Mutational series of a nanobody against Periweissella dihydrofolate reductase

Target, Periweissella dihydrofolate reductase: MIKLIWAEAHNHVIADKGDIPWKLPADQQFFKQLTLNHPIVFGRNTLLSFRGRPLPKRTNIVLSHDTKLEVPAGFTLMHSIEEVMAFAKAQNDDLYVIGGKGIYQSFMPYADELIVTEIDADISGDTQMDAIDLDTWQVVNRVVGTVDEKNIYPHIFKTYQRK

Starting nanobody (both chains numbered sequentially): EVQLVESGGGVVQPGGSLRLSCAASGFTISSFYLYWYRQAAGIERELIASIDRRRLTGYVDSVKGRFTISRDNSENTMYLQMNSLRAEDTGLYYCTAERPRRARFEQDPPEYWGQGTLVTVSS

Predicted structure:
Amino acid sequence: MIKLIWAEAHNHVIADKGDIPWKLPADQQFFKQLTLNHPIVFGRNTLLSFRGRPLPKRTNIVLSHDTKLEVPAGFTLMHSIEEVMAFAKAQNDDLYVIGGKGIYQSFMPYADELIVTEIDADISGDTQMDAIDLDTWQVVNRVVGTVDEKNIYPHIFKTYQRK
Amino acid sequence: EVQLVESGGGVVQPGGSLRLSCAASGFTISSFYLYWYRQAAGIERELIASIDRRRLTGYVDSVKGRFTISRDNSENTMYLQMNSLRAEDTGLYYCTAERPRRARFEQDPPEYWGQGTLVTVSS
């Protein structure tokens, strides 16, 4: 299956000036739990956030049209969505699309699931996801996250599937 | 050099109050997540209070309603107001500051830590 995974605050905010404008350790743990032992795919701009260190126990796939792009050890460069999907199919495995926005948009036509953390907070940011088309997508699972001293924002983990 | 310096600790009777301060130098706290930890003897450090960049706060249940974390970005300082102090509040209190992540999956960025200030609640 092809799965898109992201976290957003009110107005679908996902980033501000290249940074995550919140801290929510429960969401980081959720992300780790879902993606561990699966291939992950992300764009060139997202690669910068890795600071040369691939996520362990995952195939770290960089998707870029630039055939001359060099990636650090532990990353796998691919040049098309078709190449990435063929890789995941050959492994008989789920593929996790982890960003950024342009990569989400490119994979959206092929996605089987959307896994979205909704953060119930008004947080300023310069990057927003488009609203999910509820004529196409329906919520199939909802888990209310626990608020505590480390996880100060109310949050819900939602899974969407195509109708 | 980045520094966090706590002050305001001391000896106080049960039911008393203290105000801890944490002054930052070498960086500006305005974009940082700020925390107070405490450590009783022989126990791991416990996160007790947090405040984000917009002053939304979180507290562990044992201090909720008694302690108030705050920040003054213009003074580059954060505070912990501690009221209705109890014997179990005795410990070393640390302030910390953490930068925002660049990505959701980024390992925790380095936290800056103070040296701690001792609070003793004694009868």

All structures and binding outcomes here were predicted, and none rests on an experimental measurement.

Trial 1 introduced p.Gly58Glu in the binder's CDR2, where glycine had grazed target Glu149 and Ile152. The variant was less likely to bind, by the model, so the starting design remained the reference, the best design so far. No reliable pose emerged, but a larger, acidic residue may have been crowded or repelled near Glu149.

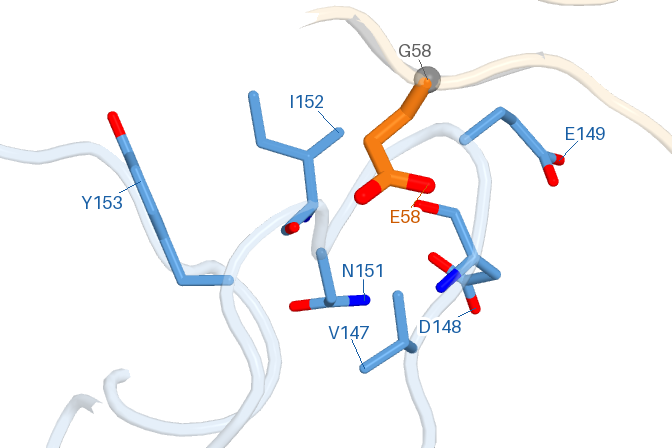
The p.Gly58Glu variant is overlaid on the reference pose, with the old residue gray, the new one orange and target residues, including Glu149 and Ile152, blue. Here and below, any dashes link polar atoms that lie close in one sampled model; the description keeps to bonds found in a majority of the models.

Trial 2, p.Arg102Asp, reversed a CDR3 charge that lay against target Ser49 and near target Arg51. The model rated binding less likely and could not place the variant confidently. Those contacts did not explain the loss, since the reversal should have relieved repulsion from Arg51.

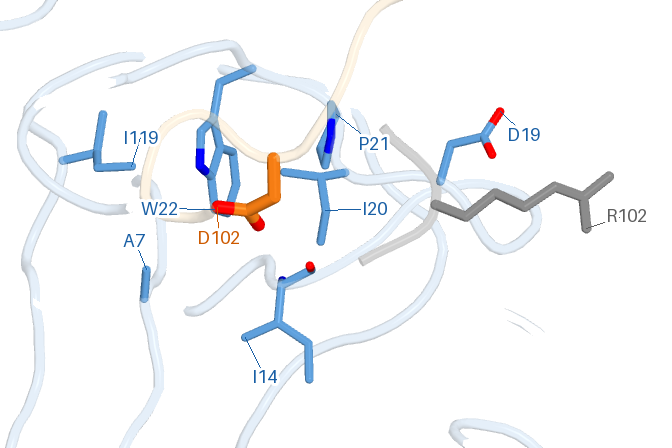
The p.Arg102Asp variant is overlaid on the reference pose with target Asp19, Ile20 and Pro21.

In trial 3, p.Tyr33Phe altered a CDR1 tyrosine that rested on target Trp22 and Lys23 and hydrogen-bonded to the Trp22 backbone. Predicted to be far more likely to bind, this design became the reference. Phe33 kept the packing and added target Pro21, while binder Arg104 and Glu106 lost their backbone hydrogen bonds to target Gln28. Without its hydroxyl, the ring probably settled better against this loop.

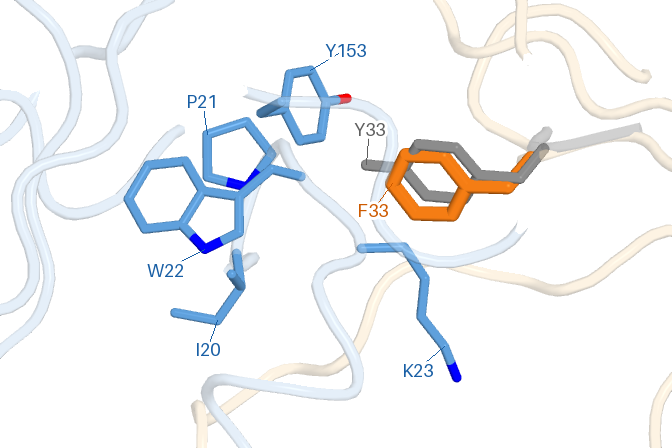
Target Pro21, Trp22 and Lys23 are shown around p.Tyr33Phe.

Trial 4 tested p.Asp52Met in CDR2, where aspartate contacted target Ile152 and hydrogen-bonded to target Tyr153. Binding became far less likely in the model, which found no dependable pose. Methionine presumably could not replace the short, polar link to the tyrosine.

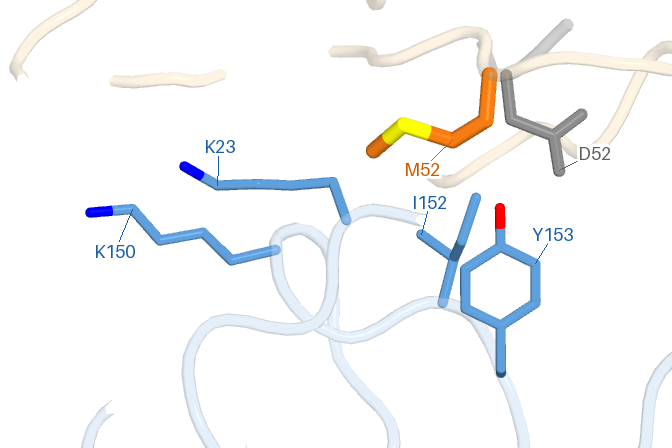
The p.Asp52Met variant is overlaid on the reference pose near target Ile152 and Tyr153.

Trial 5, p.Phe33Trp, enlarged the ring lying on target Pro21, Trp22 and Lys23. By the model, this variant was less likely to bind. Trp33 touched the same residues, so contacts alone gave no explanation, although the bulkier ring may have fitted less well.

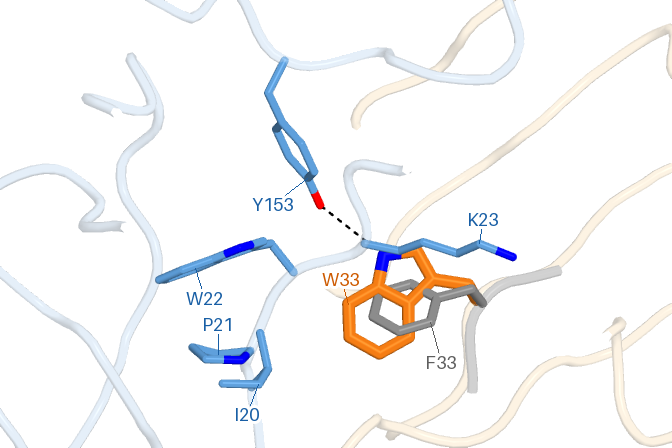
The p.Phe33Trp mutation is shown with target Pro21, Trp22 and Lys23.

In trial 6, p.Arg53Asn replaced a CDR2 arginine that formed a salt bridge with target Asp16 and leaned on target Pro21. The predicted likelihood of binding fell. Asn53 only brushed Pro21, suggesting that arginine's reach and positive charge mattered.

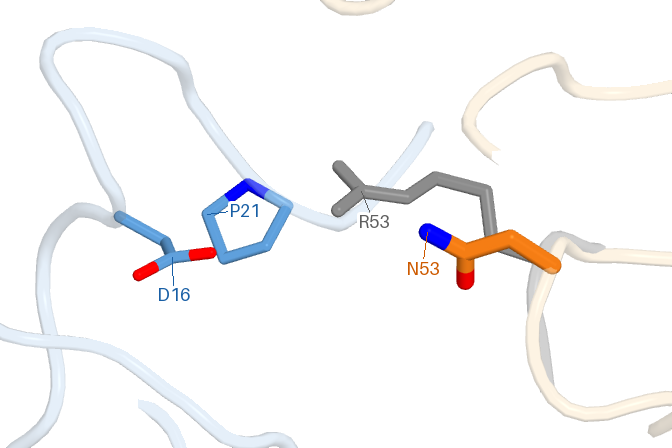
Target Asp16 and Pro21 are drawn beside p.Arg53Asn.

Trial 7 made p.Phe105Trp in CDR3, where phenylalanine sat among target Phe31, Thr46, Phe50, Leu55 and Ile98. The model judged binding about equally likely, and the reference was retained. Trp105 met the same residues, so this largely hydrophobic pocket appeared to accept either ring.

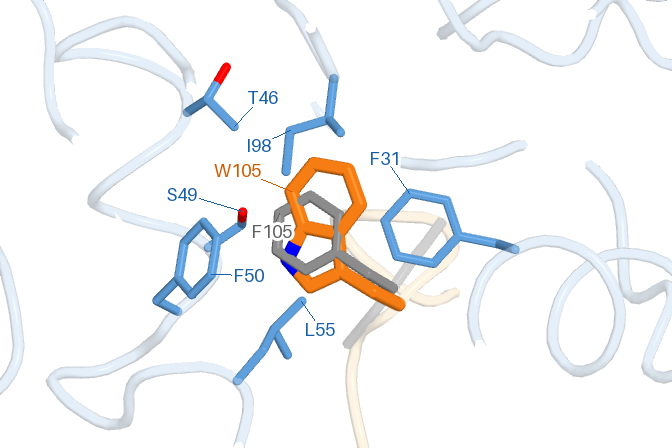
The p.Phe105Trp mutation is shown among target Phe31, Phe50, Leu55 and Ile98.

Trial 8 combined p.Tyr35His + p.Leu56Arg. Tyr35 in CDR1 had skimmed target Lys23, and Leu56 in CDR2 had rested against target Ile152 and Tyr153. The double mutant was more likely to bind, by the model, and became the reference. His35 remained peripheral, while Arg56 kept the Tyr153 contact and hydrogen-bonded to the backbone of target Asp122. Binder Arg104 regained its bond to target Gln28 but lost one to Thr117. The Asp122 bond may have helped, but neither mutation was tested alone.

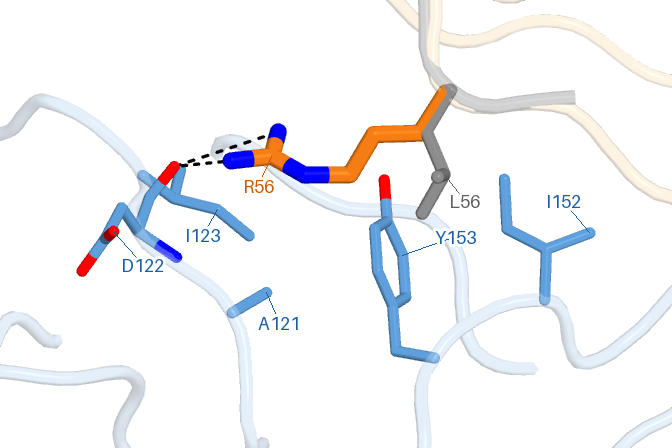
The p.Leu56Arg mutation is shown with target Asp122, Ile152 and Tyr153.

In trial 9, p.Tyr59Arg changed a CDR2 residue in marginal contact with target Glu149. The predicted likelihood of binding was essentially unchanged, and Tyr59 stayed. Arg59 was similarly marginal and formed no salt bridge, which probably left its charge with little to contribute.

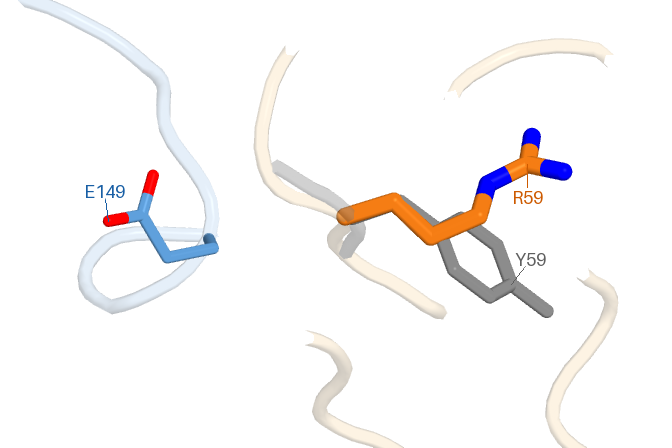
Target Glu149 is drawn beside p.Tyr59Arg.

Trial 10, p.Asp52Gly + p.Gly58Ala, changed both the aspartate that engaged target Ile152 and Tyr153 and the glycine bordering target Glu149 and Ile152. The model found this variant far less likely to bind and gave no trustworthy pose. Loss of the Tyr153 hydrogen bond would agree with trial 4, though the alanine could also have contributed.

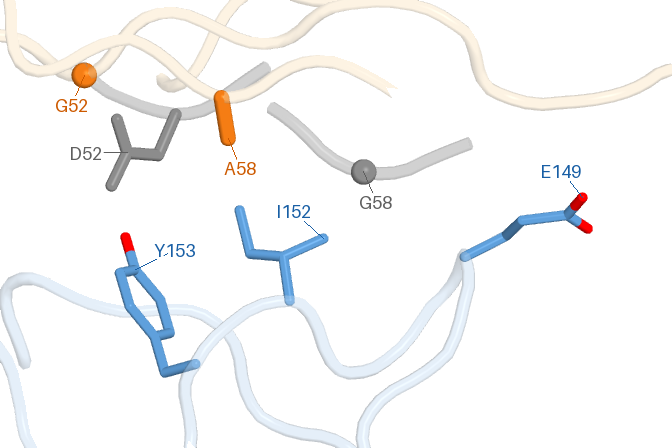
The p.Asp52Gly + p.Gly58Ala pair is shown with target Glu149, Ile152 and Tyr153.

Trial 11, p.Glu106Asp, shortened a CDR3 residue that formed a salt bridge with target Arg51 and, through its backbone, a hydrogen bond with target Gln28. Binding was about as likely as before in the model, leaving the reference in place. Asp106 preserved both interactions, suggesting that either acidic side chain could serve.

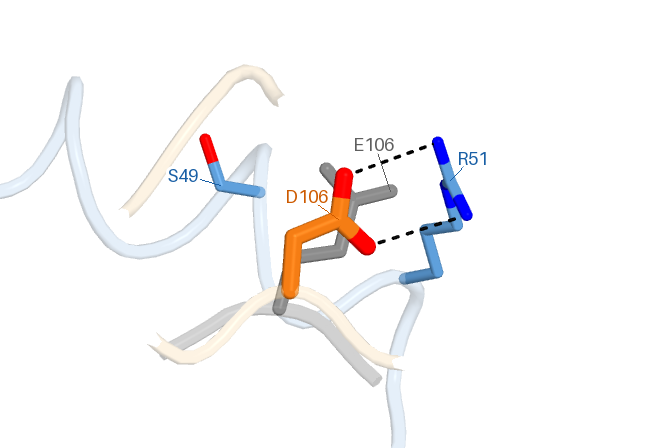
Target Ser49 and Arg51 are drawn near p.Glu106Asp.

Trial 12 paired p.Ser50Gly + p.Gly58Ala in CDR2. Ser50 had hydrogen-bonded to the backbone of target Glu149, and Gly58 had lightly touched target Glu149 and Ile152. The pair made binding less likely, by the model. Gly50 held no stable contact, whereas Ala58 pressed against Ile152. The lost bond, added flexibility or crowding by alanine could each have been responsible.

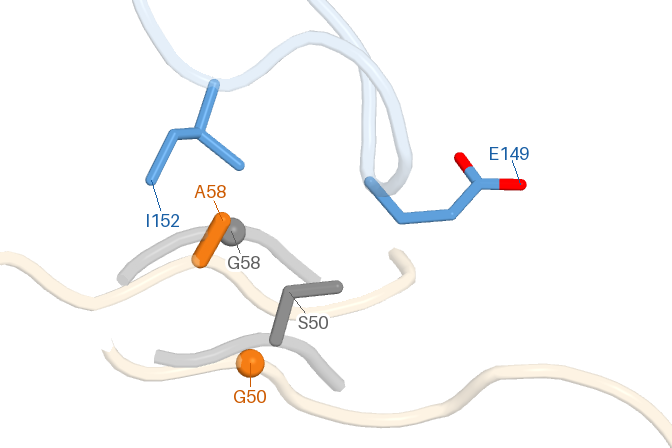
The p.Ser50Gly + p.Gly58Ala pair is shown with target Glu149 and Ile152.

In trial 13, p.Arg54Asp reversed the charge of a CDR2 residue hydrogen-bonded to target Ser124. The model rated the variant more likely to bind, and it became the reference. Asp54 only skirted target Asp122, Ile123 and Ser124. Elsewhere, binder Arg56 gained contact with target Ala121, and binder Arg102 left the vicinity of target Arg51 and met Gly18. The benefit may therefore have been indirect.

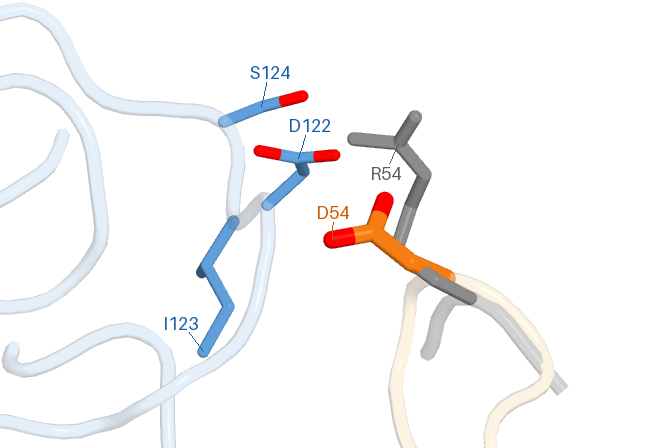
Target Asp122, Ile123 and Ser124 are shown around p.Arg54Asp.

Trial 14 introduced p.Glu98Ser + p.Arg102Gln in CDR3. Glu98 had formed a salt bridge with target Lys23, and Arg102 another with target Asp19 while touching Gly18. Binding was predicted to be far less likely. Ser98 still touched Lys23, and Gln102 contacted target Ser49 and hydrogen-bonded to Arg51. Both salt bridges were gone, however, as was that between binder Arg53 and target Asp16. Lost charge pairing was a plausible cause, though the mutations' effects could not be separated.

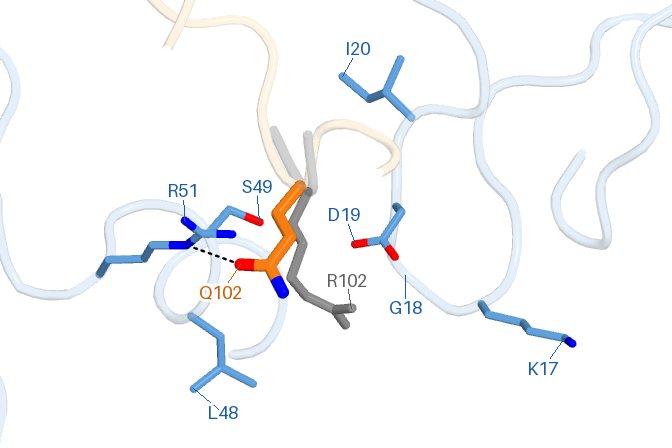
The p.Arg102Gln mutation is shown with target Gly18, Asp19, Ser49 and Arg51.

Trial 15, p.Asp54Ile, replaced the aspartate at the edge of target Asp122, Ile123 and Ser124. This variant was less likely to bind, according to the model. Ile54 made only faint contacts, and binder Arg56 lost its bond to the Asp122 backbone. A small polar residue seemed to suit this position better than a hydrophobic one with little to pack against.

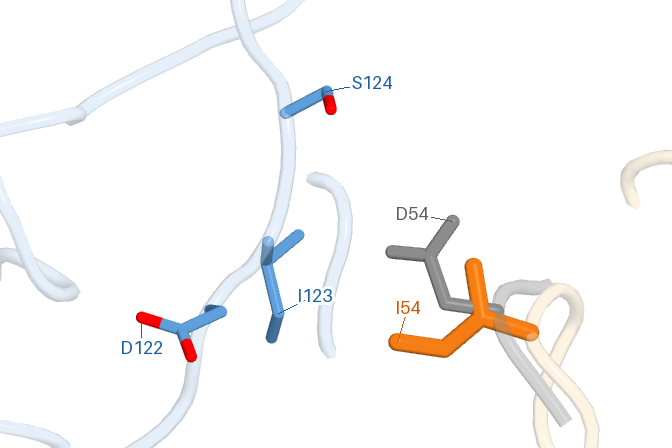
Target Asp122, Ile123 and Ser124 are drawn beside p.Asp54Ile.

In trial 16, p.Arg56Ile replaced the arginine that contacted target Ala121, Asp122 and Tyr153 and hydrogen-bonded to the Asp122 backbone. Binding became more likely in the model, making this the reference. Ile56 packed against Tyr153 alone. Binder Asp54 gained a hydrogen bond to target Ser124 and binder Arg53 added packing against target Asp16, although other contacts lapsed, including the bond from binder Ser50 to target Glu149. The compact side chain may have let CDR2 settle more favorably.

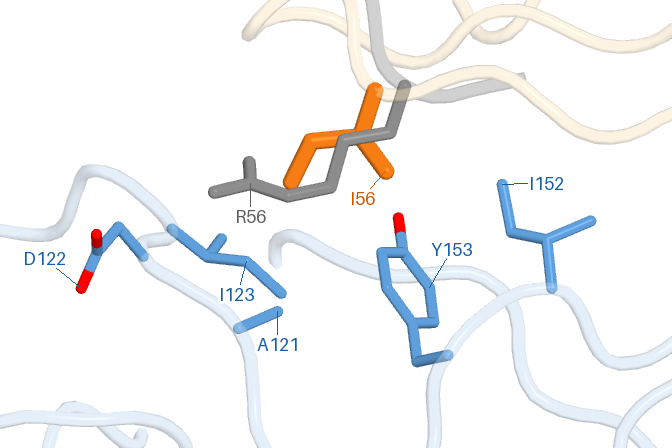
The p.Arg56Ile mutation is shown with target Ala121, Asp122 and Tyr153.

Trial 17 tested p.Ala103Thr in CDR3, where alanine had scarcely reached target Ile20 and Ser49. The model showed no appreciable change in the likelihood of binding, and the mutation was not kept. Thr103 packed against Ser49, but binder Phe105 lost contact with target Thr46 and Ser49, so gains and losses may have cancelled.

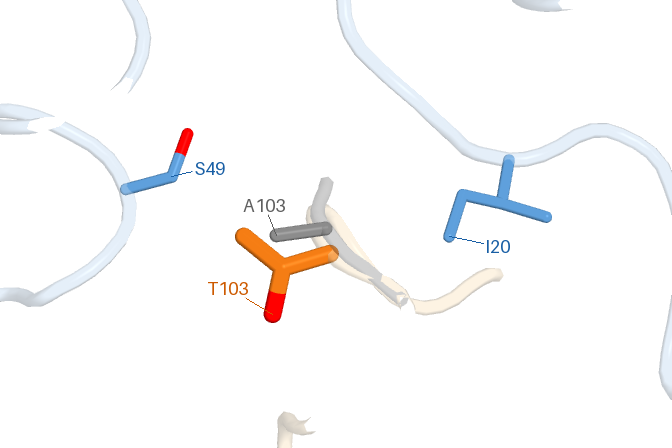
Target Ile20 and Ser49 are drawn near p.Ala103Thr.

The best design was that of trial 16, which differed from the start by p.Tyr33Phe + p.Tyr35His + p.Arg54Asp + p.Leu56Ile and was far more likely to bind, by the model.

Final nanobody: EVQLVESGGGVVQPGGSLRLSCAASGFTISSFFLHWYRQAAGIERELIASIDRDRITGYVDSVKGRFTISRDNSENTMYLQMNSLRAEDTGLYYCTAERPRRARFEQDPPEYWGQGTLVTVSS

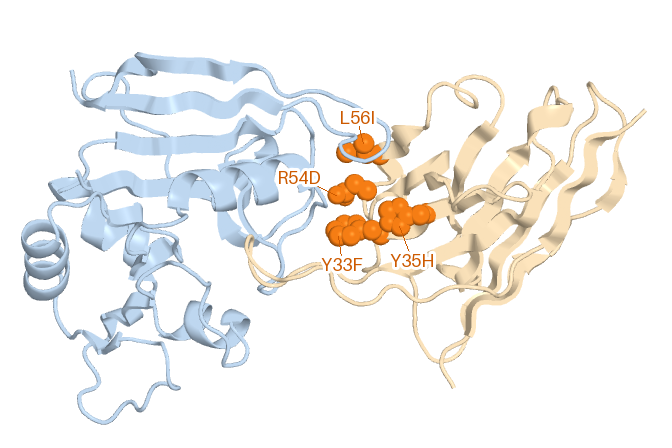
The final complex is shown with the target pale blue, the binder pale orange and the side chains that differ from the start as orange spheres.

Overall, the predictions favored a CDR3 that placed an aromatic residue, Phe or Trp, at position 105 in the pocket lined by target Phe31, Phe50, Leu55 and Ile98. Binder Arg104 paired with target Asp27 and binder Arg101 hydrogen-bonded to target Ile20 and Gln28, though neither arginine was varied. Around this core, the favored designs matched charges, with binder Arg53, Glu98 and an acid at 106 facing target Asp16, Lys23 and Arg51, respectively. The model also preferred binder Phe33 against the target's Pro21 to Lys23 loop, binder Asp52 and Ile56 against target Tyr153, and binder Asp54 beside target Ser124. In the binder, it disfavored Tyr or Trp at 33, loss of Asp52 or Arg53, Arg or Ile at 54, Glu at 58 and Asp at 102, as well as the joint replacement of Ser50 and Gly58 or of Glu98 and Arg102.